# Nanobody variants against a Trametes DRBM domain-containing protein

Target, a DRBM domain-containing protein from Trametes: MANNGGTVELNNYLQARGLVPMLSWEDKPDGPRHETRWISQCKIGGEVLGTGTGPKLNVARDAAANEALVVLHARDANPETEDGGDAKTAVPEPATSGLRDSPEDRSTFR

Starting nanobody (numbered sequentially, not by an antibody scheme): QVQLVESGGGLVQAGGSLRLSCAASGFTGDIVVAAWYRQAPGKEREWVAAILISGGVTRYADSVKGRFTISRDNAKNTVYLQMNSLKPEDTAVYYCNVQEEIRPGYYDNYWGQGTQVTVSA

Predicted starting complex, target first:
């Protein structure tokens, strides 16, 4: 059982697609008074796909990566549309070129 | 043989609630993401909500935030969509979507047959 998510699973996702060079992070400290927290944004191709917070940078990045994974998986499932108000991204290939062999793909509406 | 069976749809008045279920069976790999989509007549299918199974992270479309809640029961391989404060514009066929990881970074994508939700004014 892969007990993952976070930056490890995001890296696996991106490596499988040759997209690791498009990953970037924006991190900043945040917190009331004397409590330090981190806010991290996970960006793919400059687009923010996830935001996370935590008491340490790696925790914030893992949370942001998990949010990005949810979005990336949704795009793989339905490449024609991306709900959530994202700016249209020029995805060069539909998610069907992502090695989907499931017969259920043919039941989707286009 | 992978199967996704949605249930819980029906007719409800505006302001009411419904709970959709999606029971998954026949998977040989790990299910990593489950999601709900919906399609109203004459419109494109739109994403509604998703959950990352391993971390429990959820995301919602803006149109349903605060009203819908996605959850899961991993022991039963079942995903739920609790829909509160329903509006006529929520009327659609709701589809369950599941992604199975077949190797690191590679996923198979499965869809249910859909369950109708109708919200009357």
């Amino acid at each position: 059982m892969a007990n993952n998510g976070g930056t490890v699973e995001l890296n696996n996702y991106l490596q499988a697609r040759g997209l690791v060079p498009m990953l970037s992070w924006e991190d900043k400290p945040d917190g009331p008074r004397h409590e330090t927290r981190w806010i991290s944004q996970c960006k793919i191709g400059g687009e923010v796909l996830g935001t996370g917070t935590g008491p340490k940078l790696n925790v914030a990045r893992d949370a942001a990566a998990n949010e990005a994974l949810v979005v990336l998986h949704a795009r793989d499932a339905n490449p024609e549309t991306e709900d959530g108000g994202d700016a249209k991204t020029a995805v060069p290939e539909p998610a069907t070129s992502g090695l989907r062999d499931s017969p259920e793909d043919r039941s989707t509406f286009r | 043989q992978v199967q996704l069976v949605e249930s819980g749809g029906g007719l409800v008045q505006a302001g009411g609630s419904l709970r959709l279920s999606c029971a998954a069976s026949g998977f040989t790999g790990d299910i990593v993401v489950a999601a709900w989509y919906r399609q109203a007549p004459g419109k494109e299918r739109e994403w509604v909500a998703a959950i990352l199974i391993s971390g429990g992270v959820t995301r919602y479309a803006d149109s349903v935030k605060g009203r819908f809640t996605i959850s899961r029961d991993n022991a039963k391989n079942t995903v739920y969509l609790q829909m509160n404060s329903l509006k006529p514009e929520d009327t659609a066929v709701y589809y369950c979507n599941v992604q199975e990881e077949i190797r690191p970074g590679y996923y198979d994508n499965y869809w249910g047959q859909g369950t109708q939700v109708t919200v009357s004014a």

All structures and binding outcomes here are computed predictions, untested by experiment.

## N97F/Y110N

The N97F/Y110N variant is predicted to bind worse than the starting design. In the binder's CDR3, Asn97 only grazes target Ala77, and Tyr110 has no stable contact. The variant cannot be placed reliably, and such sparse contacts do not explain why.

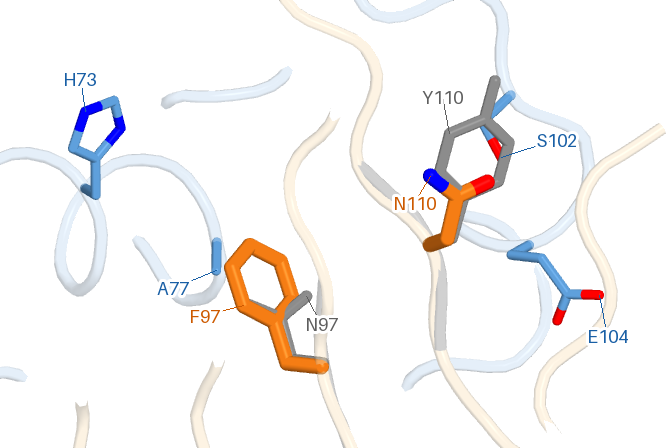
N97F/Y110N overlaid on the earlier pose near target His73 and Ala77, with old side chains gray, new ones orange and target residues blue. Here and below, any dashes link polar atoms that lie close in one sampled model; the discussion ignores those that don't recur across predictions.

## V33I/L52F

With V33I/L52F, computed binding goes down. The binder's Val33 (CDR1) rests against target His73, and its Leu52 (CDR2) against target Asn66 and Leu69. Both replacements add hydrophobic bulk, which may crowd this helix, though the new pose is too uncertain to tell.

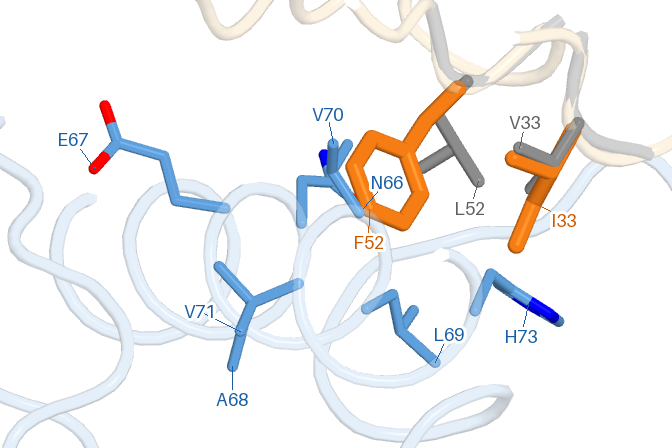
V33I/L52F overlaid on the earlier pose beside target Asn66, Leu69 and His73.

## G105L/Y110W

G105L/Y110W underperforms the starting design in silico. In CDR3, Gly105 hydrogen-bonds through its backbone to target Arg17, while Tyr110 makes no lasting contact. No dependable pose emerges, perhaps because the loop needs a backbone shape that glycine adopts more easily than leucine.

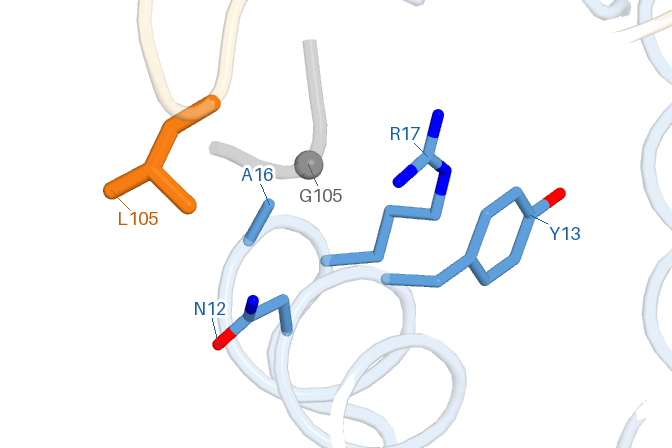
G105L overlaid on the earlier pose near target Ala16 and Arg17.

## V57T

V57T is predicted to bind better and becomes the best design so far. In CDR2, Val57 lies against target Asn66 and Glu67; threonine keeps both and adds Val70 as the pose shifts. Binder Arg59 also trades its packing against target Glu67 for a hydrogen bond to that residue's backbone. Threonine has valine's shape with a hydroxyl in place of a methyl, which plausibly suits this partly polar patch.

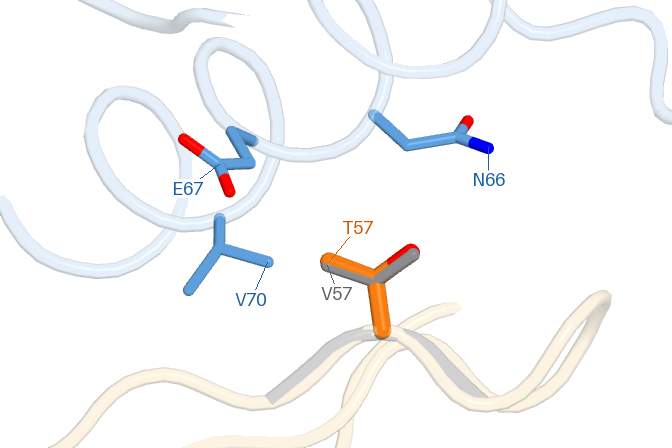
V57T with target Asn66, Glu67 and Val70.

## V33H/G105I

Predicted affinity is far lower when V33H/G105I is added to the V57T design, and the pose becomes uncertain. Binder Val33 offers a small nonpolar surface to target His73, whereas histidine is larger and polar. Branched isoleucine could strain the backbone through which binder Gly105 bonds to target Arg17. Either replacement could be responsible.

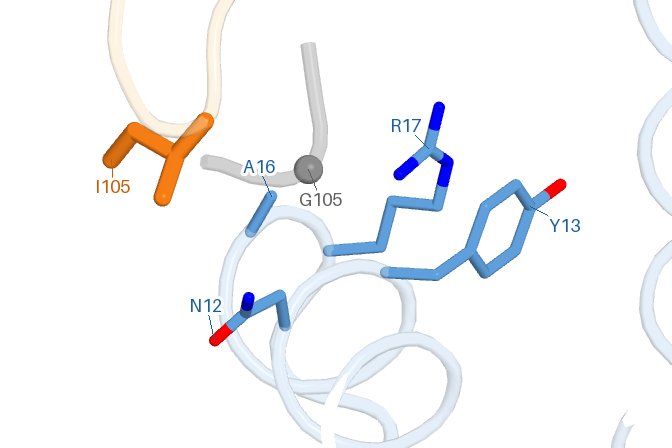
G105I overlaid on the earlier pose near target Tyr13, Ala16 and Arg17.

## G105D/Y107L

G105D/Y107L is predicted to bind much more weakly than the best design so far. The ring of CDR3 Tyr107 sits against target Tyr13 and His73. The variant removes that ring and puts a charge on the binder residue that bonds to target Arg17. It has no reliable pose, and the two effects cannot be separated.

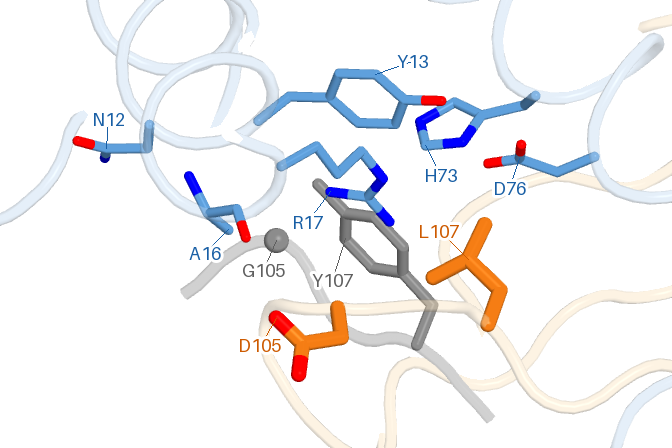
G105D/Y107L with target Tyr13, Arg17 and His73.

## R59K/Y106W

R59K/Y106W leaves computed binding about the same and is not kept. CDR2 Arg59 hydrogen-bonds to the backbone of target Leu49 and Glu67 and touches Val70; in the shifted pose, lysine only packs against target Val70 and Val71. In CDR3, tryptophan retains Tyr106's packing against target Ala16 but loses the hydrogen bond to its backbone. These bonds may be dispensable, or the altered packing may compensate.

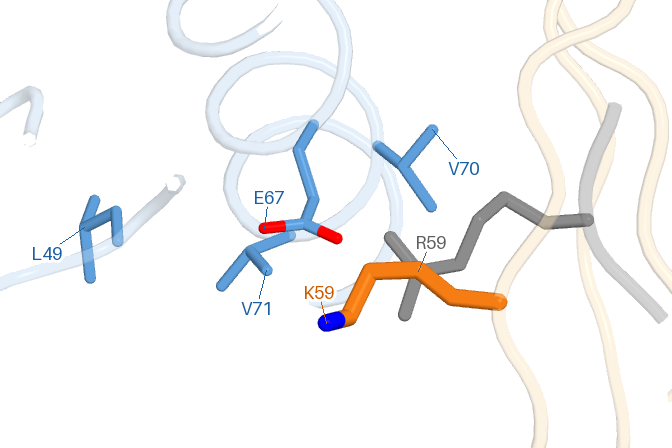
R59K with target Leu49, Glu67, Val70 and Val71.

## G105H/Y107Q

Computed binding drops steeply with G105H/Y107Q, and the binder's placement is unclear. Glutamine lacks the flat aromatic face that binder Tyr107 presents to target Tyr13 and His73. Histidine, meanwhile, may disturb the loop's backbone bond to target Arg17.

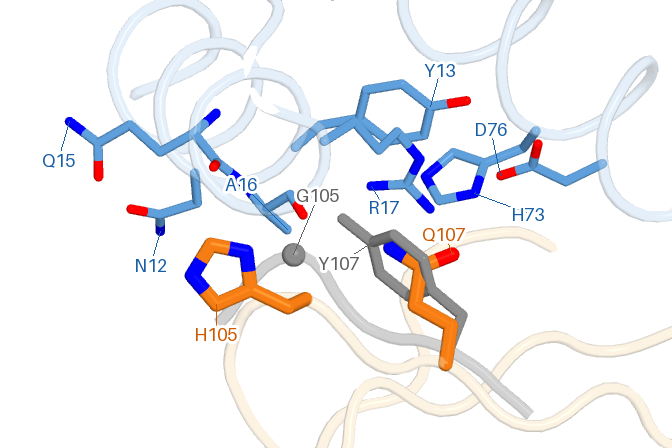
G105H/Y107Q overlaid on the earlier pose near target Tyr13, Arg17 and His73.

## T57I

T57I is predicted to bind far worse. Binder Thr57 contacts target Asn66, Glu67 and Val70, while isoleucine yields no trustworthy pose. Threonine, valine and isoleucine all branch at the beta carbon, so their order suggests that this site favors a small, polar side chain over a longer, greasier one.

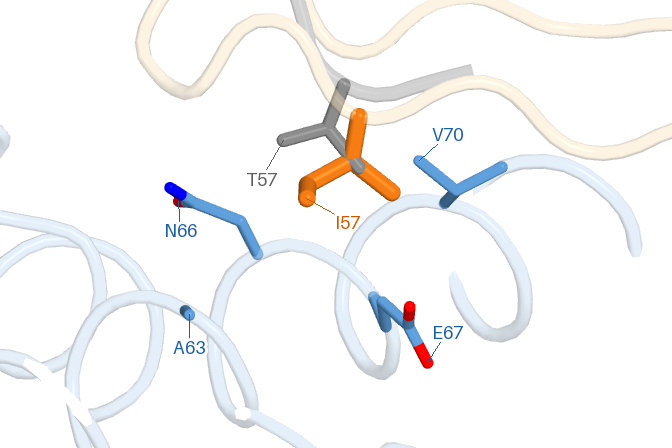
T57I overlaid on the earlier pose beside target Asn66, Glu67 and Val70.

## P104V/Y107V

P104V/Y107V underperforms by a wide margin in silico, with no settled pose. In CDR3, Pro104 touches target Asn12, and Tyr107 meets target Tyr13 and His73. Losing proline may loosen the loop, and valine is probably too short to stand in for tyrosine.

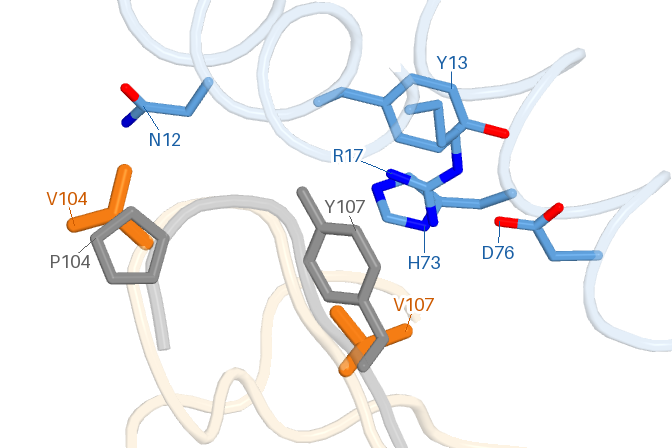
P104V/Y107V overlaid on the earlier pose near target Asn12, Tyr13 and His73.

## Y107L

For Y107L alone, predicted affinity is far lower. Replacing binder Tyr107 is thus enough to lose a well-defined pose. Leucine is hydrophobic too, so target Tyr13 and His73 seem to need something more specific, such as tyrosine's ring or reach. That also fits the variants carrying glutamine or valine here.

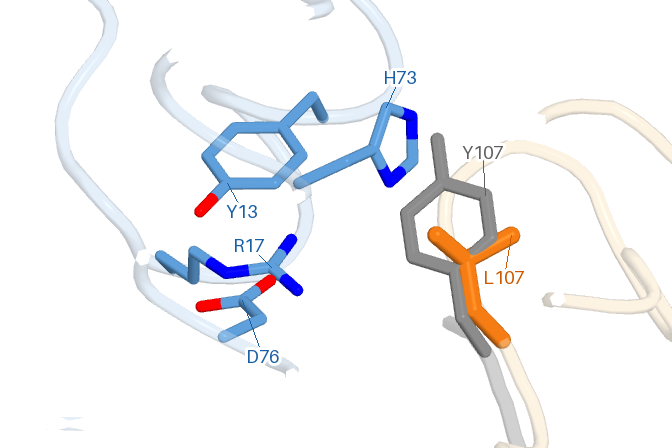
Y107L overlaid on the earlier pose near target Tyr13 and His73.

## V32I

V32I is predicted to bind about as well as the V57T design, which remains the best design so far. CDR1 Val32 only brushes target His73, and isoleucine does likewise despite a shift in pose. The extra carbon apparently finds nothing new to touch.

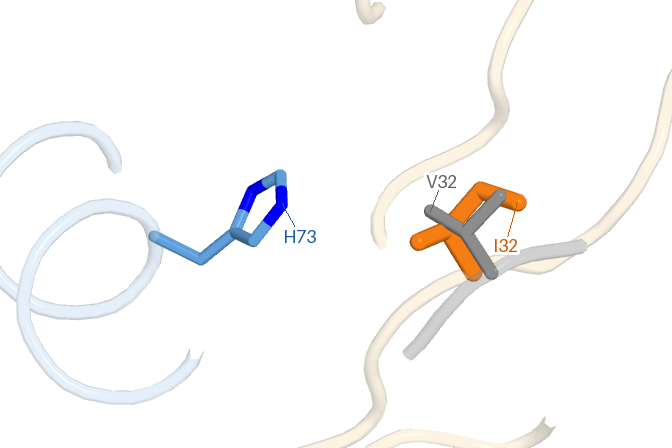
V32I with target His73.

## Q99A/G105W

Q99A/G105W sends computed binding sharply down and leaves the pose unresolved. CDR3 Gln99 packs against target His73 and hydrogen-bonds to its side chain and backbone. Alanine's side chain cannot form those bonds, but bulky tryptophan at the binder's contact with target Arg17 could equally explain the loss.

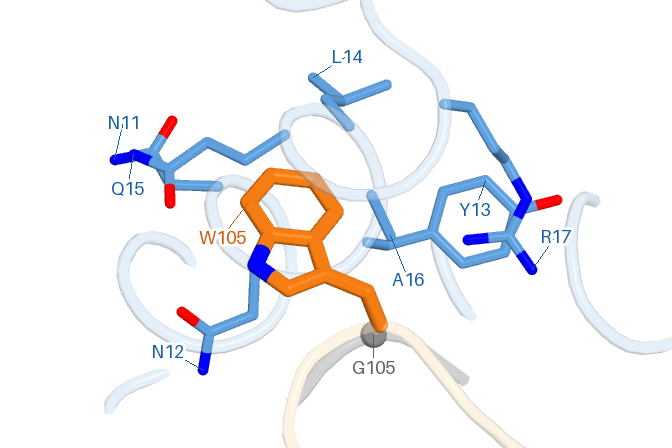
G105W overlaid on the earlier pose near target Asn12, Ala16 and Arg17.

## V33N/R59I

The V33N/R59I variant is predicted to bind much more weakly and has no convincing pose. Asparagine makes the binder's nonpolar contact with target His73 polar, and isoleucine cannot reproduce binder Arg59's bonds to the backbone of target Leu49 and Glu67. The lysine variant tolerates losing those bonds, so their loss is probably not the whole explanation.

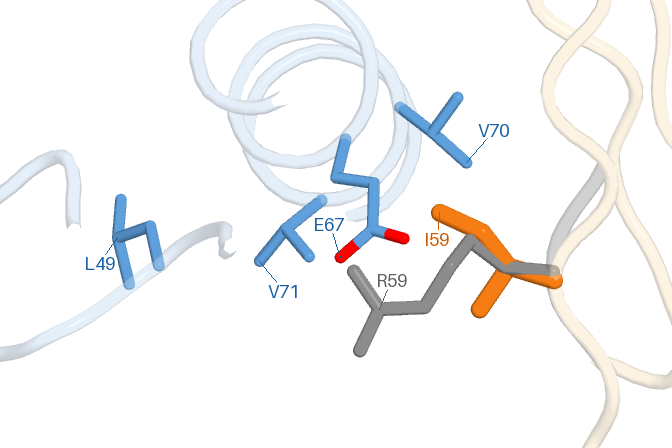
R59I overlaid on the earlier pose near target Leu49, Glu67 and Val70.

## Q99L/G105W

Q99L/G105W falls far short of the best design so far in silico. Leucine approximates binder Gln99's size but cannot hydrogen-bond to target His73, and no firm pose results. As with alanine, the accompanying tryptophan near target Arg17 prevents blaming position 99 alone.

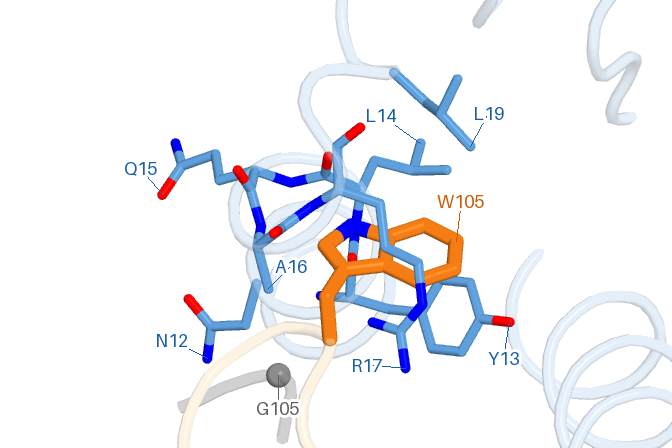
G105W overlaid on the earlier pose near target Tyr13, Arg17 and Leu19.

## V33I/L52S

With V33I/L52S, predicted affinity is much lower and the placement doubtful. Binder Leu52 covers target Asn66, Leu69 and Val70, packing that small, polar serine would probably give up. However, both replacements of Leu52 come with V33I, so crowding at target His73 remains another explanation.

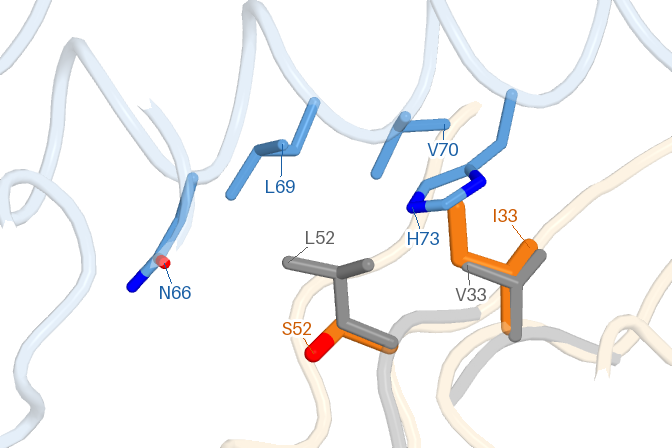
V33I/L52S overlaid on the earlier pose beside target Asn66, Leu69, Val70 and His73.

## I31V/Q99R

I31V/Q99R is predicted to bind much more tightly, and both replacements join V57T in the best design so far. CDR1 position 31 has no stable contact before or after. Binder Arg99 loses glutamine's bond to the backbone of target His73, keeps the side-chain bond and packing, and gains a salt bridge and packing with target Asp76.

As the pose shifts, binder Arg59 packs against target Glu67 again, and binder Asn109 bonds to the backbone of target Ala77. The salt bridge plausibly outweighs repulsion from nearby target Arg17, although neither replacement is tested alone.

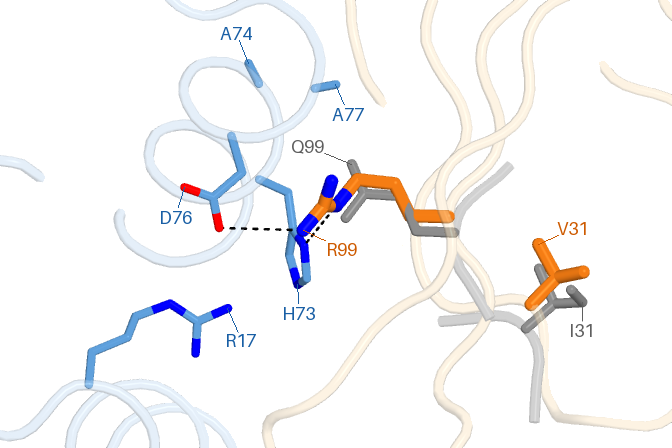
I31V/Q99R with target Arg17, His73 and Asp76.

## R99N/Y106L

Computed binding falls a long way with R99N/Y106L, and no clear pose remains. Short, neutral asparagine cannot form binder Arg99's salt bridge to target Asp76, while leucine removes the binder ring lying against target Ala16. Both may contribute.

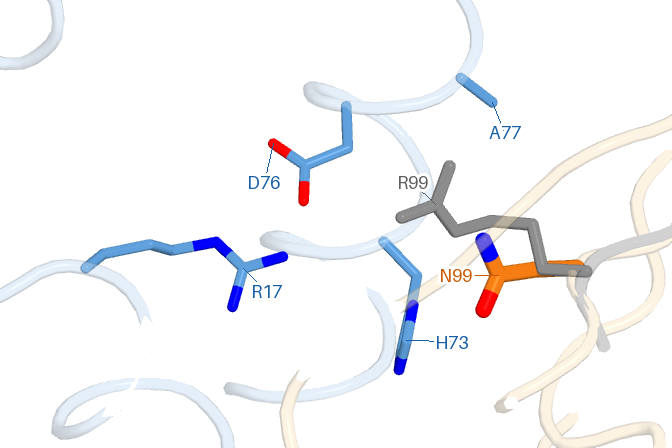
R99N overlaid on the earlier pose near target His73 and Asp76.

## V32L/Y110I

V32L/Y110I outperforms the best design so far in silico and is kept. Where binder Val32 only skims target His73, leucine packs against target Asn4, Glu9 and His73. Binder position 110 still has no stable contact. In the shifted pose, binder Ala24 and Phe27 meet target Phe109, Phe27 also meets target Arg110, and binder Leu52 leaves target Val70. Leucine branches farther from the backbone than valine or isoleucine, which may explain its reach, but Y110I could contribute too.

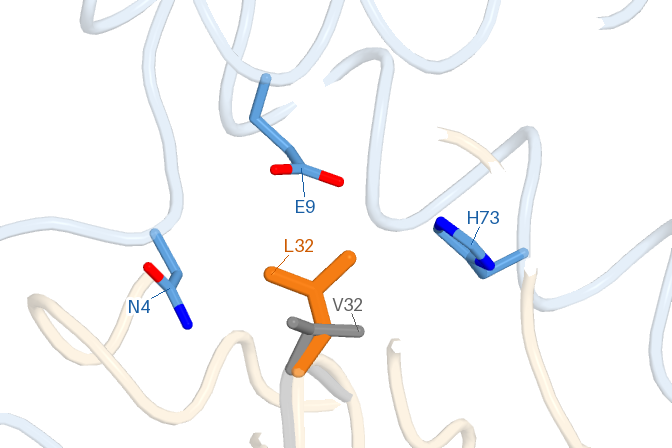
V32L with target Asn4, Glu9 and His73, the old binder overlaid on the new pose.

## I31V/V32L/V57T/Q99R/Y110I

The best design overall carries these five replacements and is predicted to bind far better than the start, with a confidently modelled interface.

Final nanobody: QVQLVESGGGLVQAGGSLRLSCAASGFTGDVLVAAWYRQAPGKEREWVAAILISGGTTRYADSVKGRFTISRDNAKNTVYLQMNSLKPEDTAVYYCNVREEIRPGYYDNIWGQGTQVTVSA

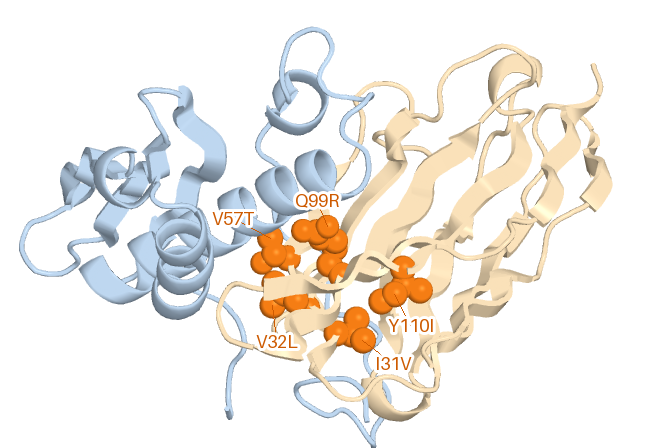
The final complex, with the target pale blue, the binder pale orange and the replaced side chains as orange spheres.

## What this target wants from a binder

The predictions favor a binder that surrounds target His73, here with Leu32, Val33, Arg99 and Tyr107. Position 107 does best with tyrosine, which in the final design also contacts target Glu9, Tyr13 and Arg17. Binder position 57 prefers small, polar threonine beside target Asn66 and Glu67. Single replacements support both preferences.

Paired replacements suggest a long, positive side chain at binder position 99 to reach target Asp76, and leucine at position 32. The binder's framework residues Tyr37, Arg45, Trp47 and Trp111, never varied, hold target Ala74, Ala77 and Asn78. Lysine at binder position 59 and tryptophan at 106 are tolerated together.

In the binder, the predictions argue against isoleucine at 57 and against losing the ring at 107. They also favor keeping Gly105, Val33 and Leu52: every variant that replaces them is predicted to bind worse, though always with a second replacement present.